# Mutating a nanobody against Halanaerobium glutaredoxin

The nanobody covered a patch of Halanaerobium glutaredoxin formed mainly by loops and adjoining helices. This surface offered hydrophobic side chains, polar and charged groups, and backbone available for hydrogen bonding. Every structure and binding outcome described here was predicted by computer, not measured.

Target sequence: MSLIGKIKNMINQKKIIYSSEVCSDCQLAEKFFKNNKIDIEIKHIENQENRKELKKRHGKVLVPTIILGNDKFIGFEQNKDMIKKKLNL

Starting nanobody sequence: QVQLVETGGGSVQAGDSLTLSCAASERLSSSSDVGWYRQVPGKEREPVAALFASFGTTNYADSVEGRFTISRDNAKNTMYLRMSSLKPEDTAVYYCAAVNVTRDGELRFYWGQGTQVTVSS

Computed backbone of the complex, before any changes:
Amino acid sequence: MSLIGKIKNMINQKKIIYSSEVCSDCQLAEKFFKNNKIDIEIKHIENQENRKELKKRHGKVLVPTIILGNDKFIGFEQNKDMIKKKLNL
Amino acid sequence: QVQLVETGGGSVQAGDSLTLSCAASERLSSSSDVGWYRQVPGKEREPVAALFASFGTTNYADSVEGRFTISRDNAKNTMYLRMSSLKPEDTAVYYCAAVNVTRDGELRFYWGQGTQVTVSS
């Protein structure tokens, strides 16, 4: 595998959820990822740096914001079928 | 743009009760989740209580379970935190928070400016 291919593969493996403790859809998403053993980085927006990062990249503090490789999903329940498909579930 | 404004903070003695109020500048969806956080200087804000509207449930930090009660009056567009049996370790700035469902179906997070609660032994 080429260096460029290795870099693209690393990008395609990126999994991040921006989440909040006061967010029912976020709790459903986190439970879904845990129950399906999905290795995803959880960035709680209660943490100042995570909140600033989300606001800088996306302009608003929308929770949950779910990044799966090159795809971004705003909201879990409304995107659940697409998220399952992306994760081969 | 929703603004959340906390009132009701102040200085009290250990064992006292205090009720915090949080008024929203715009009507929140009845499906919005609401909560309270607190912050001690030098630490991250920590969750204290949450009311998950879609689940019909509440959740509390272990340190406040049985002493604090979150509630909401949708008609007044106001959220409350009733705090009883207050302890010096409850001293913090308290923030109300909401995850509001916008017209576009987005779940937008807000929190207020905070109100100081000081509990003396």
């Amino acid at each position: 595998m080429s260096l460029i291919g290795k870099i693209k593969n690393m990008i395609n493996q990126k999994k991040i959820i921006y989440s909040s403790e006061v967010c029912s859809d976020c709790q459903l998403a986190e439970k879904f990822f845990k129950n399906n053993k999905i290795d995803i980085e959880i960035k709680h927006i209660e943490n100042q740096e995570n909140r600033k990062e989300l606001k800088k990249r996306h302009g608003k503090v929308l929770v949950p914001t779910i990044i799966l490789g090159n795809d971004k999903f705003i909201g879990f329940e409304q995107n659940k079928d697409m998220i399952k498909k992306k994760l081969n579930l | 743009q929703v603004q959340l404004v906390e009132t009701g903070g102040g200085s009290v003695q250990a064992g006292d009760s205090l009720t915090l109020s949080c008024a929203a500048s715009e009507r929140l969806s009845s499906s919005s989740d609401v909560g309270w956080y607190r912050q001690v200087p030098g630490k991250e804000r920590e969750p204290v209580a949450a009311l998950f509207a879609s689940f019909g449930t509440t959740n509390y930090a272990d340190s406040v379970e049985g002493r604090f009660t979150i509630s909401r009056d949708n008609a007044k567009n106001t959220m409350y935190l009733r705090m009883s049996s207050l302890k010096p370790e409850d001293t913090a700035v308290y923030y109300c928070a909401a995850v509001n469902v916008t017209r576009d179906g987005e779940l937008r997070f807000y929190w207020g400016q905070g109100t100081q609660v000081t509990v003396s032994s």

Numbering is sequential along each chain, not by an antibody scheme. All mutations were in the nanobody's binding loops, CDR1 to CDR3. Each variant was built from and compared with the current lead, initially the starting design.

Variant 1. Asp33→Tyr + Leu107→Phe + Phe109→Trp enlarged residues in CDR1 and CDR3. Asp33 had hydrogen-bonded to target Ser24, while Leu107 and Phe109 had paired their backbones with target Val63 and Val61, respectively. The variant ranked far lower, and no reliable binding pose emerged. Crowding was a plausible cause, but no single mutation could be blamed.

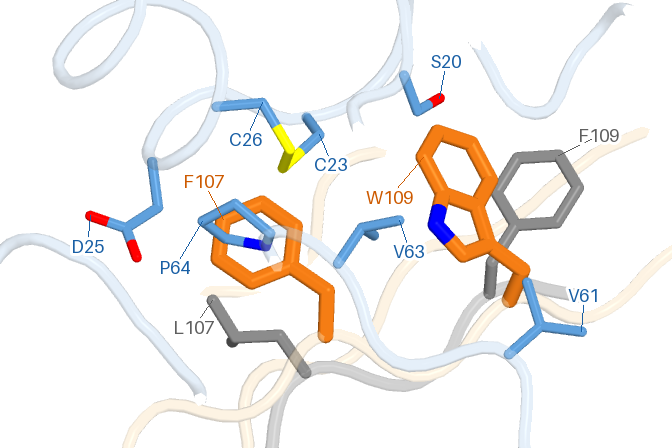
Leu107→Phe + Phe109→Trp overlaid on the starting pose, with old side chains gray, new ones orange and target residues, including Asp25, Val61 and Val63, blue. Here and below, any dashes link polar atoms that lie close in one sampled model; the description keeps to bonds found in a majority of the models.

Variant 2. In Asp33→Gln + Gly35→Ala + Phe52→Tyr + Gly105→Arg, the original aspartate and phenylalanine had both rested against target Val22, Cys23 and Ser24. The glycines had only grazed target Val22 and Gln78, respectively. This combination ranked far lower and could not be placed with confidence. The longer, neutral glutamine may have disrupted the aspartate's hydrogen bonding.

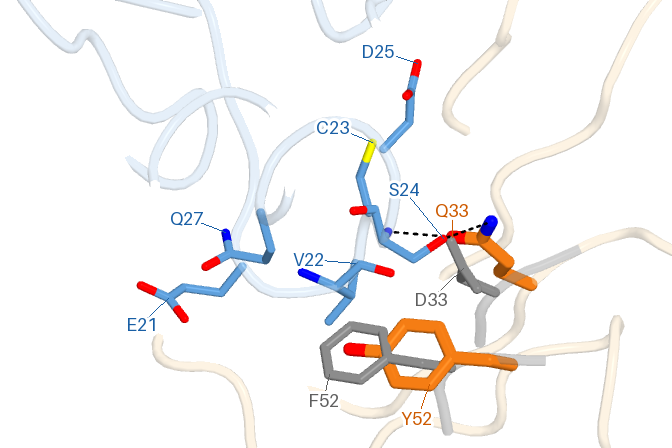
Phe52→Tyr + Asp33→Gln beside target Glu21, Val22, Cys23 and Ser24.

Variant 3. Asp33→Asn + Phe52→Tyr + Ala53→Arg + Phe55→Arg altered the residues around target Ser24, which Asp33, Phe52 and Phe55 had all touched. Ala53 had lacked a steady partner. The result ranked far lower, with its position on the target uncertain. Removing a negative charge while adding positive ones may have suited this site poorly.

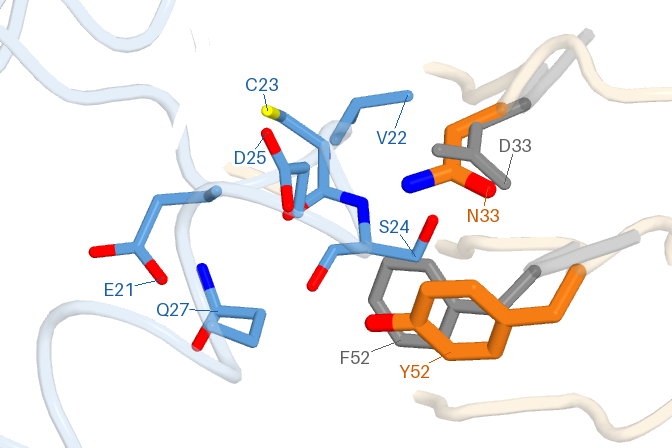
Phe52→Tyr + Asp33→Asn overlaid on the starting pose, near target Val22, Ser24 and Gln27.

Variant 4. Leu107→Pro changed a CDR3 residue that had leaned on target Asp25 and made a backbone hydrogen bond with target Val63. It ranked far higher and became the current lead. Proline kept that bond and packed against target Val63 and Ile74. These nonpolar partners probably suited a hydrocarbon side chain better than aspartate had, and the ring, which restricts backbone rotation, may have steadied the loop.

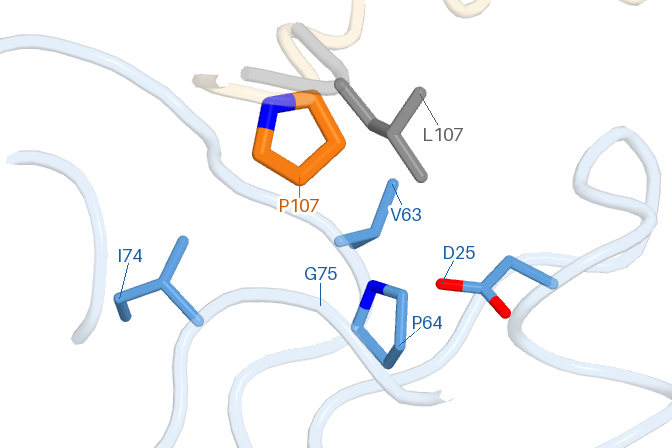
Leu107→Pro with target Asp25, Val63 and Ile74.

Variant 5. Phe55→Gln + Gly105→Lys + Pro107→Thr + Phe109→Met spanned CDR2 and CDR3. Phe55 had covered target Ser24 and Leu28, Gly105 had brushed target Gln78, Pro107 had met target Val63 and Ile74, and Phe109 had contacted target Ser20, Ile45 and Val61. The set ranked lower. Methionine retained its predecessor's partners, and lysine and threonine added hydrogen bonds, but packing faded at positions 55 and 107. The new bonds apparently did not compensate.

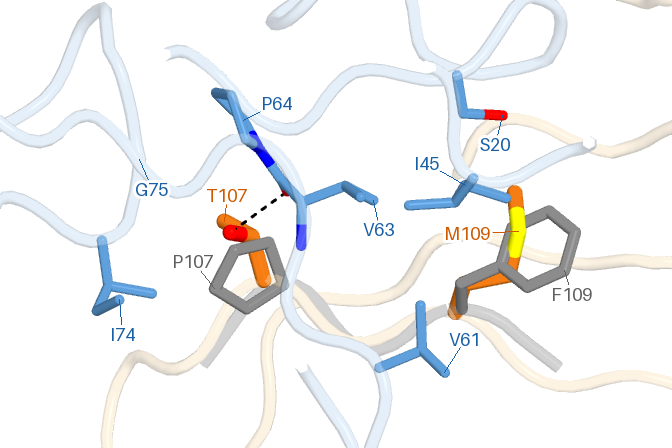
Phe109→Met + Pro107→Thr among target Ile45, Val61, Val63 and Ile74.

Variant 6. Asp33→Gly + Ser54→Asp + Gly105→Thr + Pro107→Leu replaced the aspartate and serine bonded to target Ser24, the glycine near target Gln78 and the proline against target Val63. It ranked far lower, yielding no dependable pose. Undoing the proline substitution probably contributed, as might the loss of the Asp33 side chain.

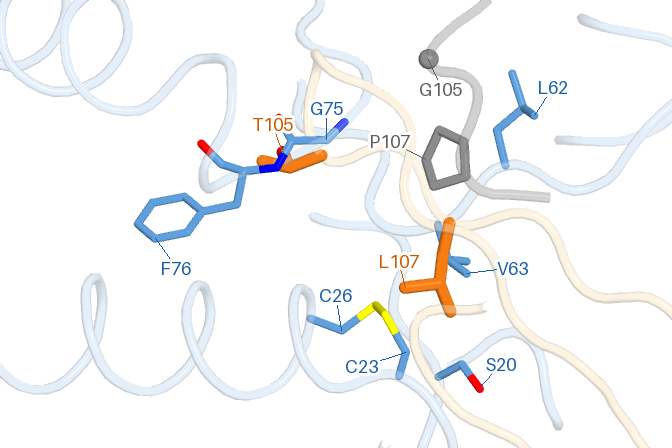
Pro107→Leu + Gly105→Thr overlaid on the lead's pose, near target Leu62, Val63 and Phe76.

Variant 7. Val34→Tyr + Val99→Ile + Pro107→Thr involved residues near the target's valines. Val34 had skimmed target Val22, Val99 had sat against target Val22, Cys23 and Val63, and Pro107 had also touched target Val63. The design ranked far lower. With no trustworthy model of the complex, the effects of added bulk and of losing proline could not be separated.

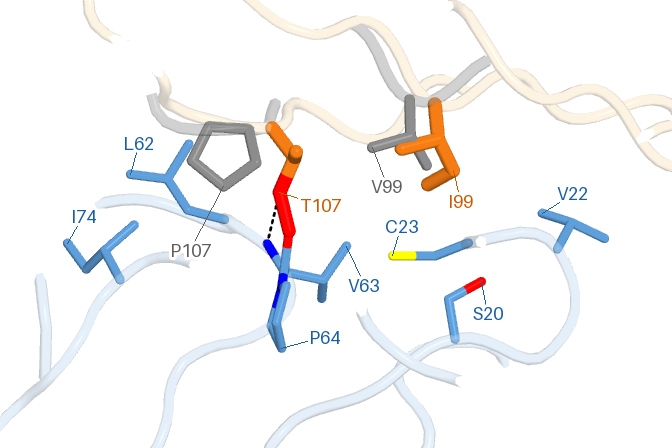
Pro107→Thr + Val99→Ile with target Val22, Cys23, Val63 and Ile74.

Variant 8. Phe55→Ile exchanged the CDR2 ring lying against target Ser24 and Leu28 for a smaller, branched side chain. The ranking was about the same, and the mutation was not kept. Isoleucine only brushed target Ser24, while the nanobody's Trp111 gained contact with target Glu46. An aromatic ring therefore seemed dispensable at position 55.

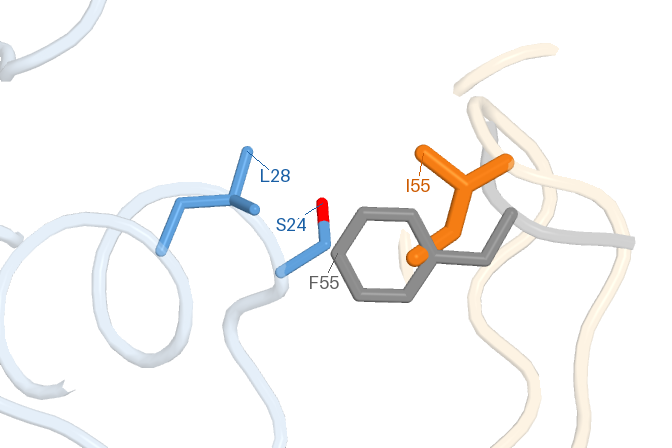
Phe55→Ile beside target Ser24 and Leu28.

Variant 9. Ala53→Phe enlarged a CDR2 residue that had made no consistent contact with the target. It ranked roughly level with the current lead, which stayed in place. Phenylalanine found no steady partner either, suggesting that the extra bulk lay outside the interface.

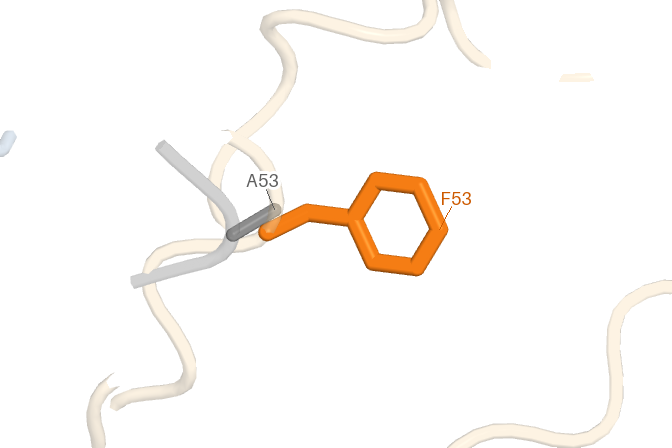
Ala53→Phe, with no target residue close enough to be drawn.

Variant 10. Ser54→Leu put a hydrophobic side chain where serine had hydrogen-bonded to target Ser24. This variant ranked far lower. Leucine lost the bond and scarcely reached target Leu28. The nanobody's Phe55 also came away from target Ser24 and Leu28, and its Tyr37 lost a hydrogen bond to target Ser20, so the disturbance appeared to spread beyond the mutated site.

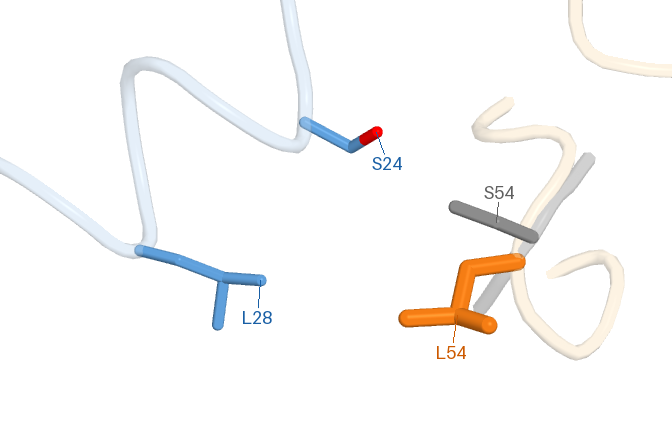
Ser54→Leu near target Ser24 and Leu28.

Variant 11. Gly35→Pro + Pro107→Gln + Arg108→Tyr + Phe109→Trp changed the glycine near target Val22 and the CDR3 stretch that had run along target Lys60 to Val63. It ranked far lower and had no convincing pose. Proline may have strained CDR1, or the rebuilt CDR3 may have stopped matching the target's backbone.

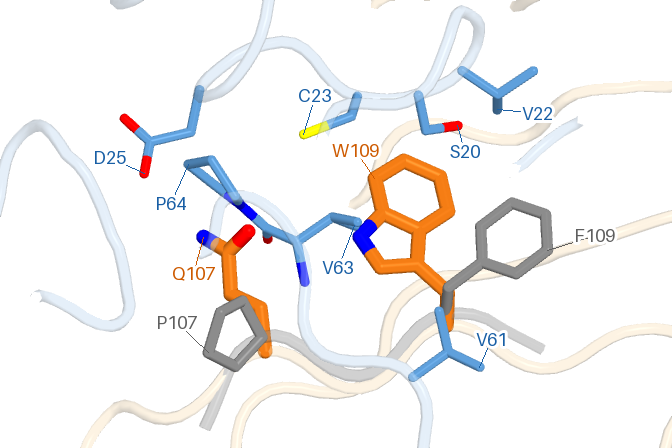
Phe109→Trp + Pro107→Gln overlaid on the lead's pose, near target Ser20, Val61 and Val63.

Variant 12. Leu28→Ile + Ser54→Leu + Thr102→Ser + Arg108→Leu touched every binding loop. The nanobody's Leu28 and Thr102 had lacked stable contacts, Ser54 had bonded to target Ser24, and Arg108 had lain against target Leu62 and the like-charged Lys60. Ranking higher, this became the current lead with all four mutations. Leu108 kept arginine's packing partners, Leu54 met target Ser24, and Ile28 and Ser102 stayed off the interface. The nanobody's Glu44 and Phe55 gained contact with target Asn47 and Gln27, respectively. Relief of charge repulsion was a plausible benefit, though not isolated. Ser54→Leu had done badly alone, so its effect seemed to depend on context.

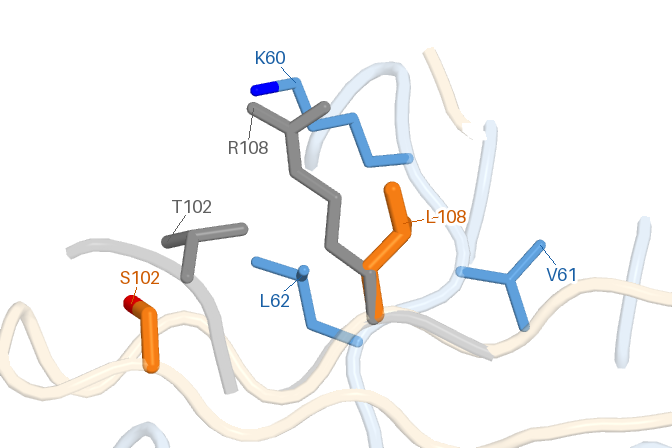
Arg108→Leu + Thr102→Ser with target Lys60, Val61 and Leu62.

Variant 13. Gly35→Ser + Ala50→Gln + Gly105→Tyr enlarged small residues. Gly35 had grazed target Val22, Ala50 had packed against it, and the backbone of Gly105 now hydrogen-bonded to target Gln78. The combination ranked far lower, leaving the binding mode unresolved. There may have been too little room around target Val22.

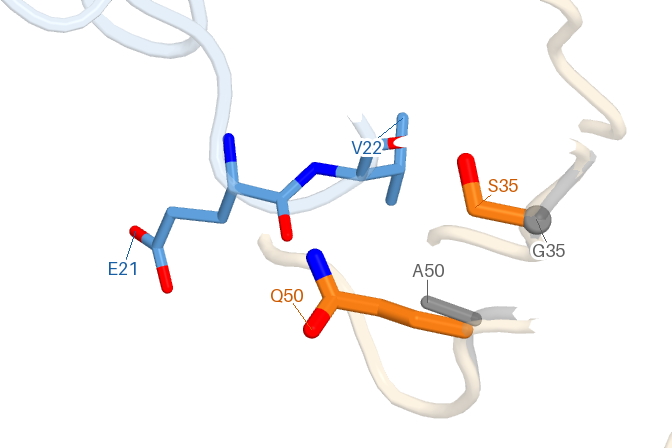
Ala50→Gln + Gly35→Ser overlaid on the lead's pose, beside target Glu21 and Val22.

Variant 14. Ala50→Tyr alone replaced the CDR2 methyl group touching target Val22 with a phenolic side chain. It ranked far lower, and the nanobody could not be positioned reliably. Because this mutation stood alone, it gave firmer grounds for inferring that position 50 had space only for a small residue.

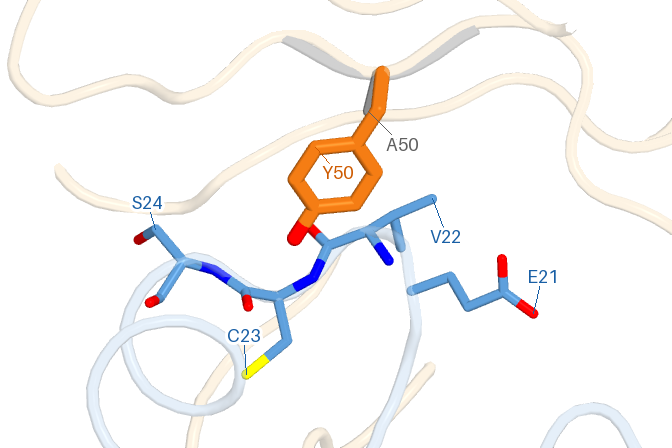
Ala50→Tyr overlaid on the lead's pose, with target Glu21 to Ser24.

Variant 15. Before Phe55→Arg + Gly105→Arg + Pro107→Ser, the phenylalanine had touched target Ser24, Gln27 and Leu28, the glycine had bonded to target Gln78, and the proline had rested on target Val63 and Ile74. The variant ranked far lower. Arg105 engaged target Gln78 more fully, but Arg55 had no steady partner and Ser107 kept only the backbone bond. Lost nonpolar packing probably outweighed the polar gain.

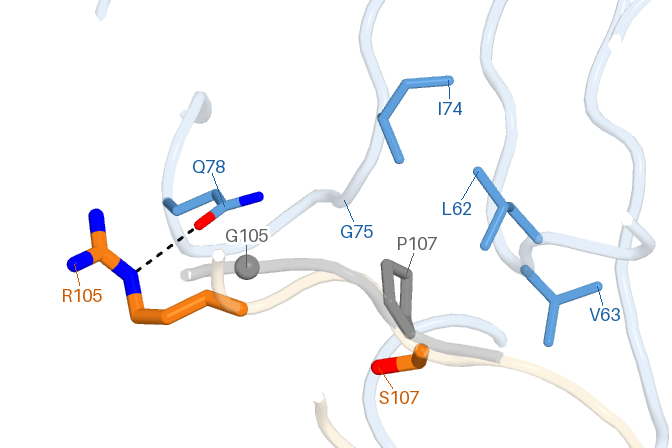
Pro107→Ser + Gly105→Arg near target Val63, Ile74 and Gln78.

Variant 16. Gly35→Ser + Phe55→Leu + Gly105→Ile changed the glycines beside target Val22 and Gln78, along with the ring over target Ser24, Gln27 and Leu28. It ranked lower. Ser35 packed against target Val22 and Leu55 retained target Ser24 and Leu28, but Ile105 lost the bond to target Gln78. The nanobody's Phe109 also shifted its packing from target Ser20 and Val61 to Val63, suggesting an unfavorable rearrangement of CDR3.

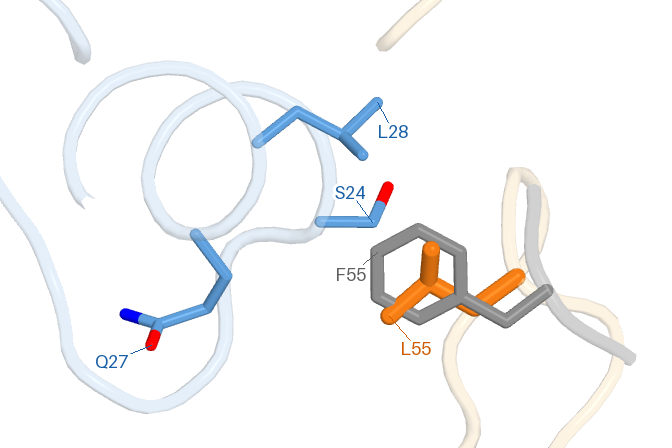
Phe55→Leu with target Ser24, Gln27 and Leu28.

Variant 17. Phe109→Met replaced the CDR3 ring nestled against target Ser20, Ile45 and Val61. The result ranked far lower. Methionine nevertheless kept those partners and the backbone bond, and also reached target Val63, while the nanobody's Arg45 came near the like-charged target Arg51. These contacts did not readily explain so large a drop, though a rigid ring may have filled the site better than a flexible chain.

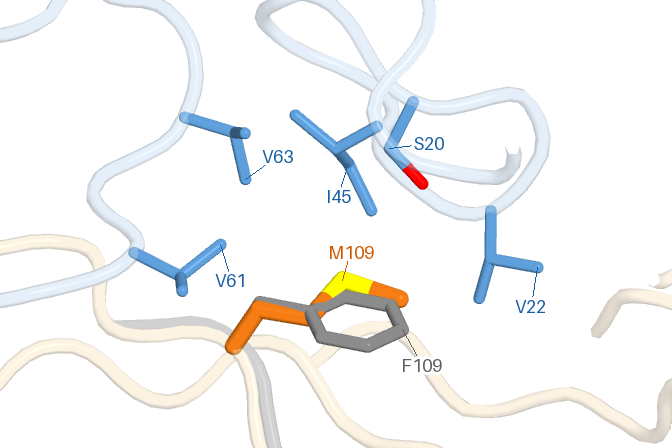
Phe109→Met among target Ser20, Ile45, Val61 and Val63.

Variant 18. In Phe52→Tyr + Phe55→Ile + Val101→Gly, Phe52 had spanned target Glu21 to Ser24 and Gln27, Phe55 had covered target Ser24, Gln27 and Leu28, and Val101 had lacked a regular partner. The variant ranked higher and became the current lead. Tyr52 hydrogen-bonded to the backbone of target Glu21 while keeping the other packing, and Ile55 met target Ser24 and Leu28. Gly101 stayed off the interface, and the nanobody's Leu54 gained a backbone bond to target Ser24. The tyrosine hydroxyl may have helped, but it was never tested alone, and it had also appeared in variants 2 and 3, where Asp33 was replaced.

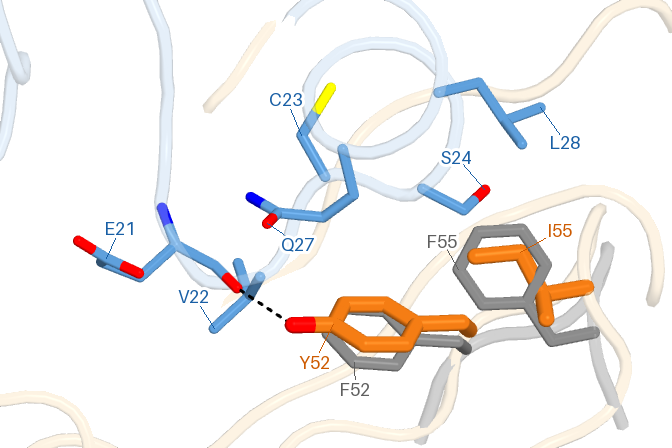
Phe52→Tyr + Phe55→Ile beside target Glu21, Ser24, Gln27 and Leu28.

The best design overall was variant 18, which ranked far higher than the start. It carried Leu28→Ile + Phe52→Tyr + Ser54→Leu + Phe55→Ile + Val101→Gly + Thr102→Ser + Leu107→Pro + Arg108→Leu.

Final sequence: QVQLVETGGGSVQAGDSLTLSCAASERISSSSDVGWYRQVPGKEREPVAALYALIGTTNYADSVEGRFTISRDNAKNTMYLRMSSLKPEDTAVYYCAAVNGSRDGEPLFYWGQGTQVTVSS

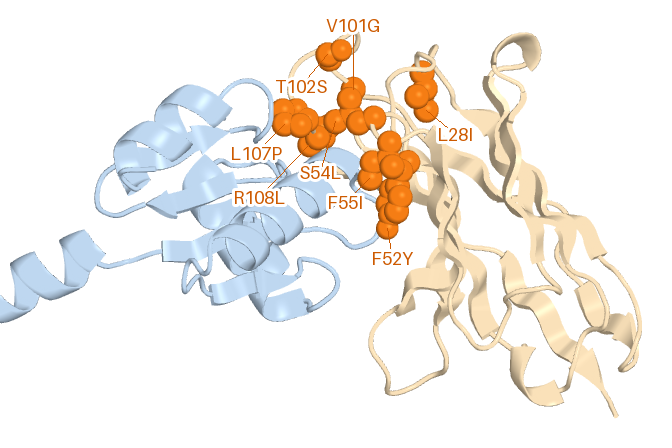
The whole final complex, with the target pale blue, the nanobody pale orange and side chains that differ from the start as orange spheres.

Against this target, the predictions favor a CDR3 that pairs its backbone with target Val61 and Val63 and surrounds those bonds with nonpolar packing. The clearest preferences are proline at binder position 107 and phenylalanine at 109. Near target Lys60, the favored design retains a salt bridge from Glu106 and has an uncharged leucine at 108, although that leucine was tested only alongside other mutations.

Around target Glu21 to Leu28, the predictions favor a binder with a hydrogen-bonding aspartate at 33, a small residue at 50, an aromatic ring at 52 and a hydrophobic side chain at 55. Leucine at 54 appears to suit only some backgrounds. The binder's Val99 and framework residues Tyr37, Glu44, Pro47 and Trp111 complete the modelled interface.

The predictions argue against bulk at binder position 50 and methionine at 109. On the weaker evidence of combined mutations, they also discourage replacing Asp33, Gly35 or Gly105, putting tryptophan at 109, or trading the packing at 55 and 107 for polar side chains.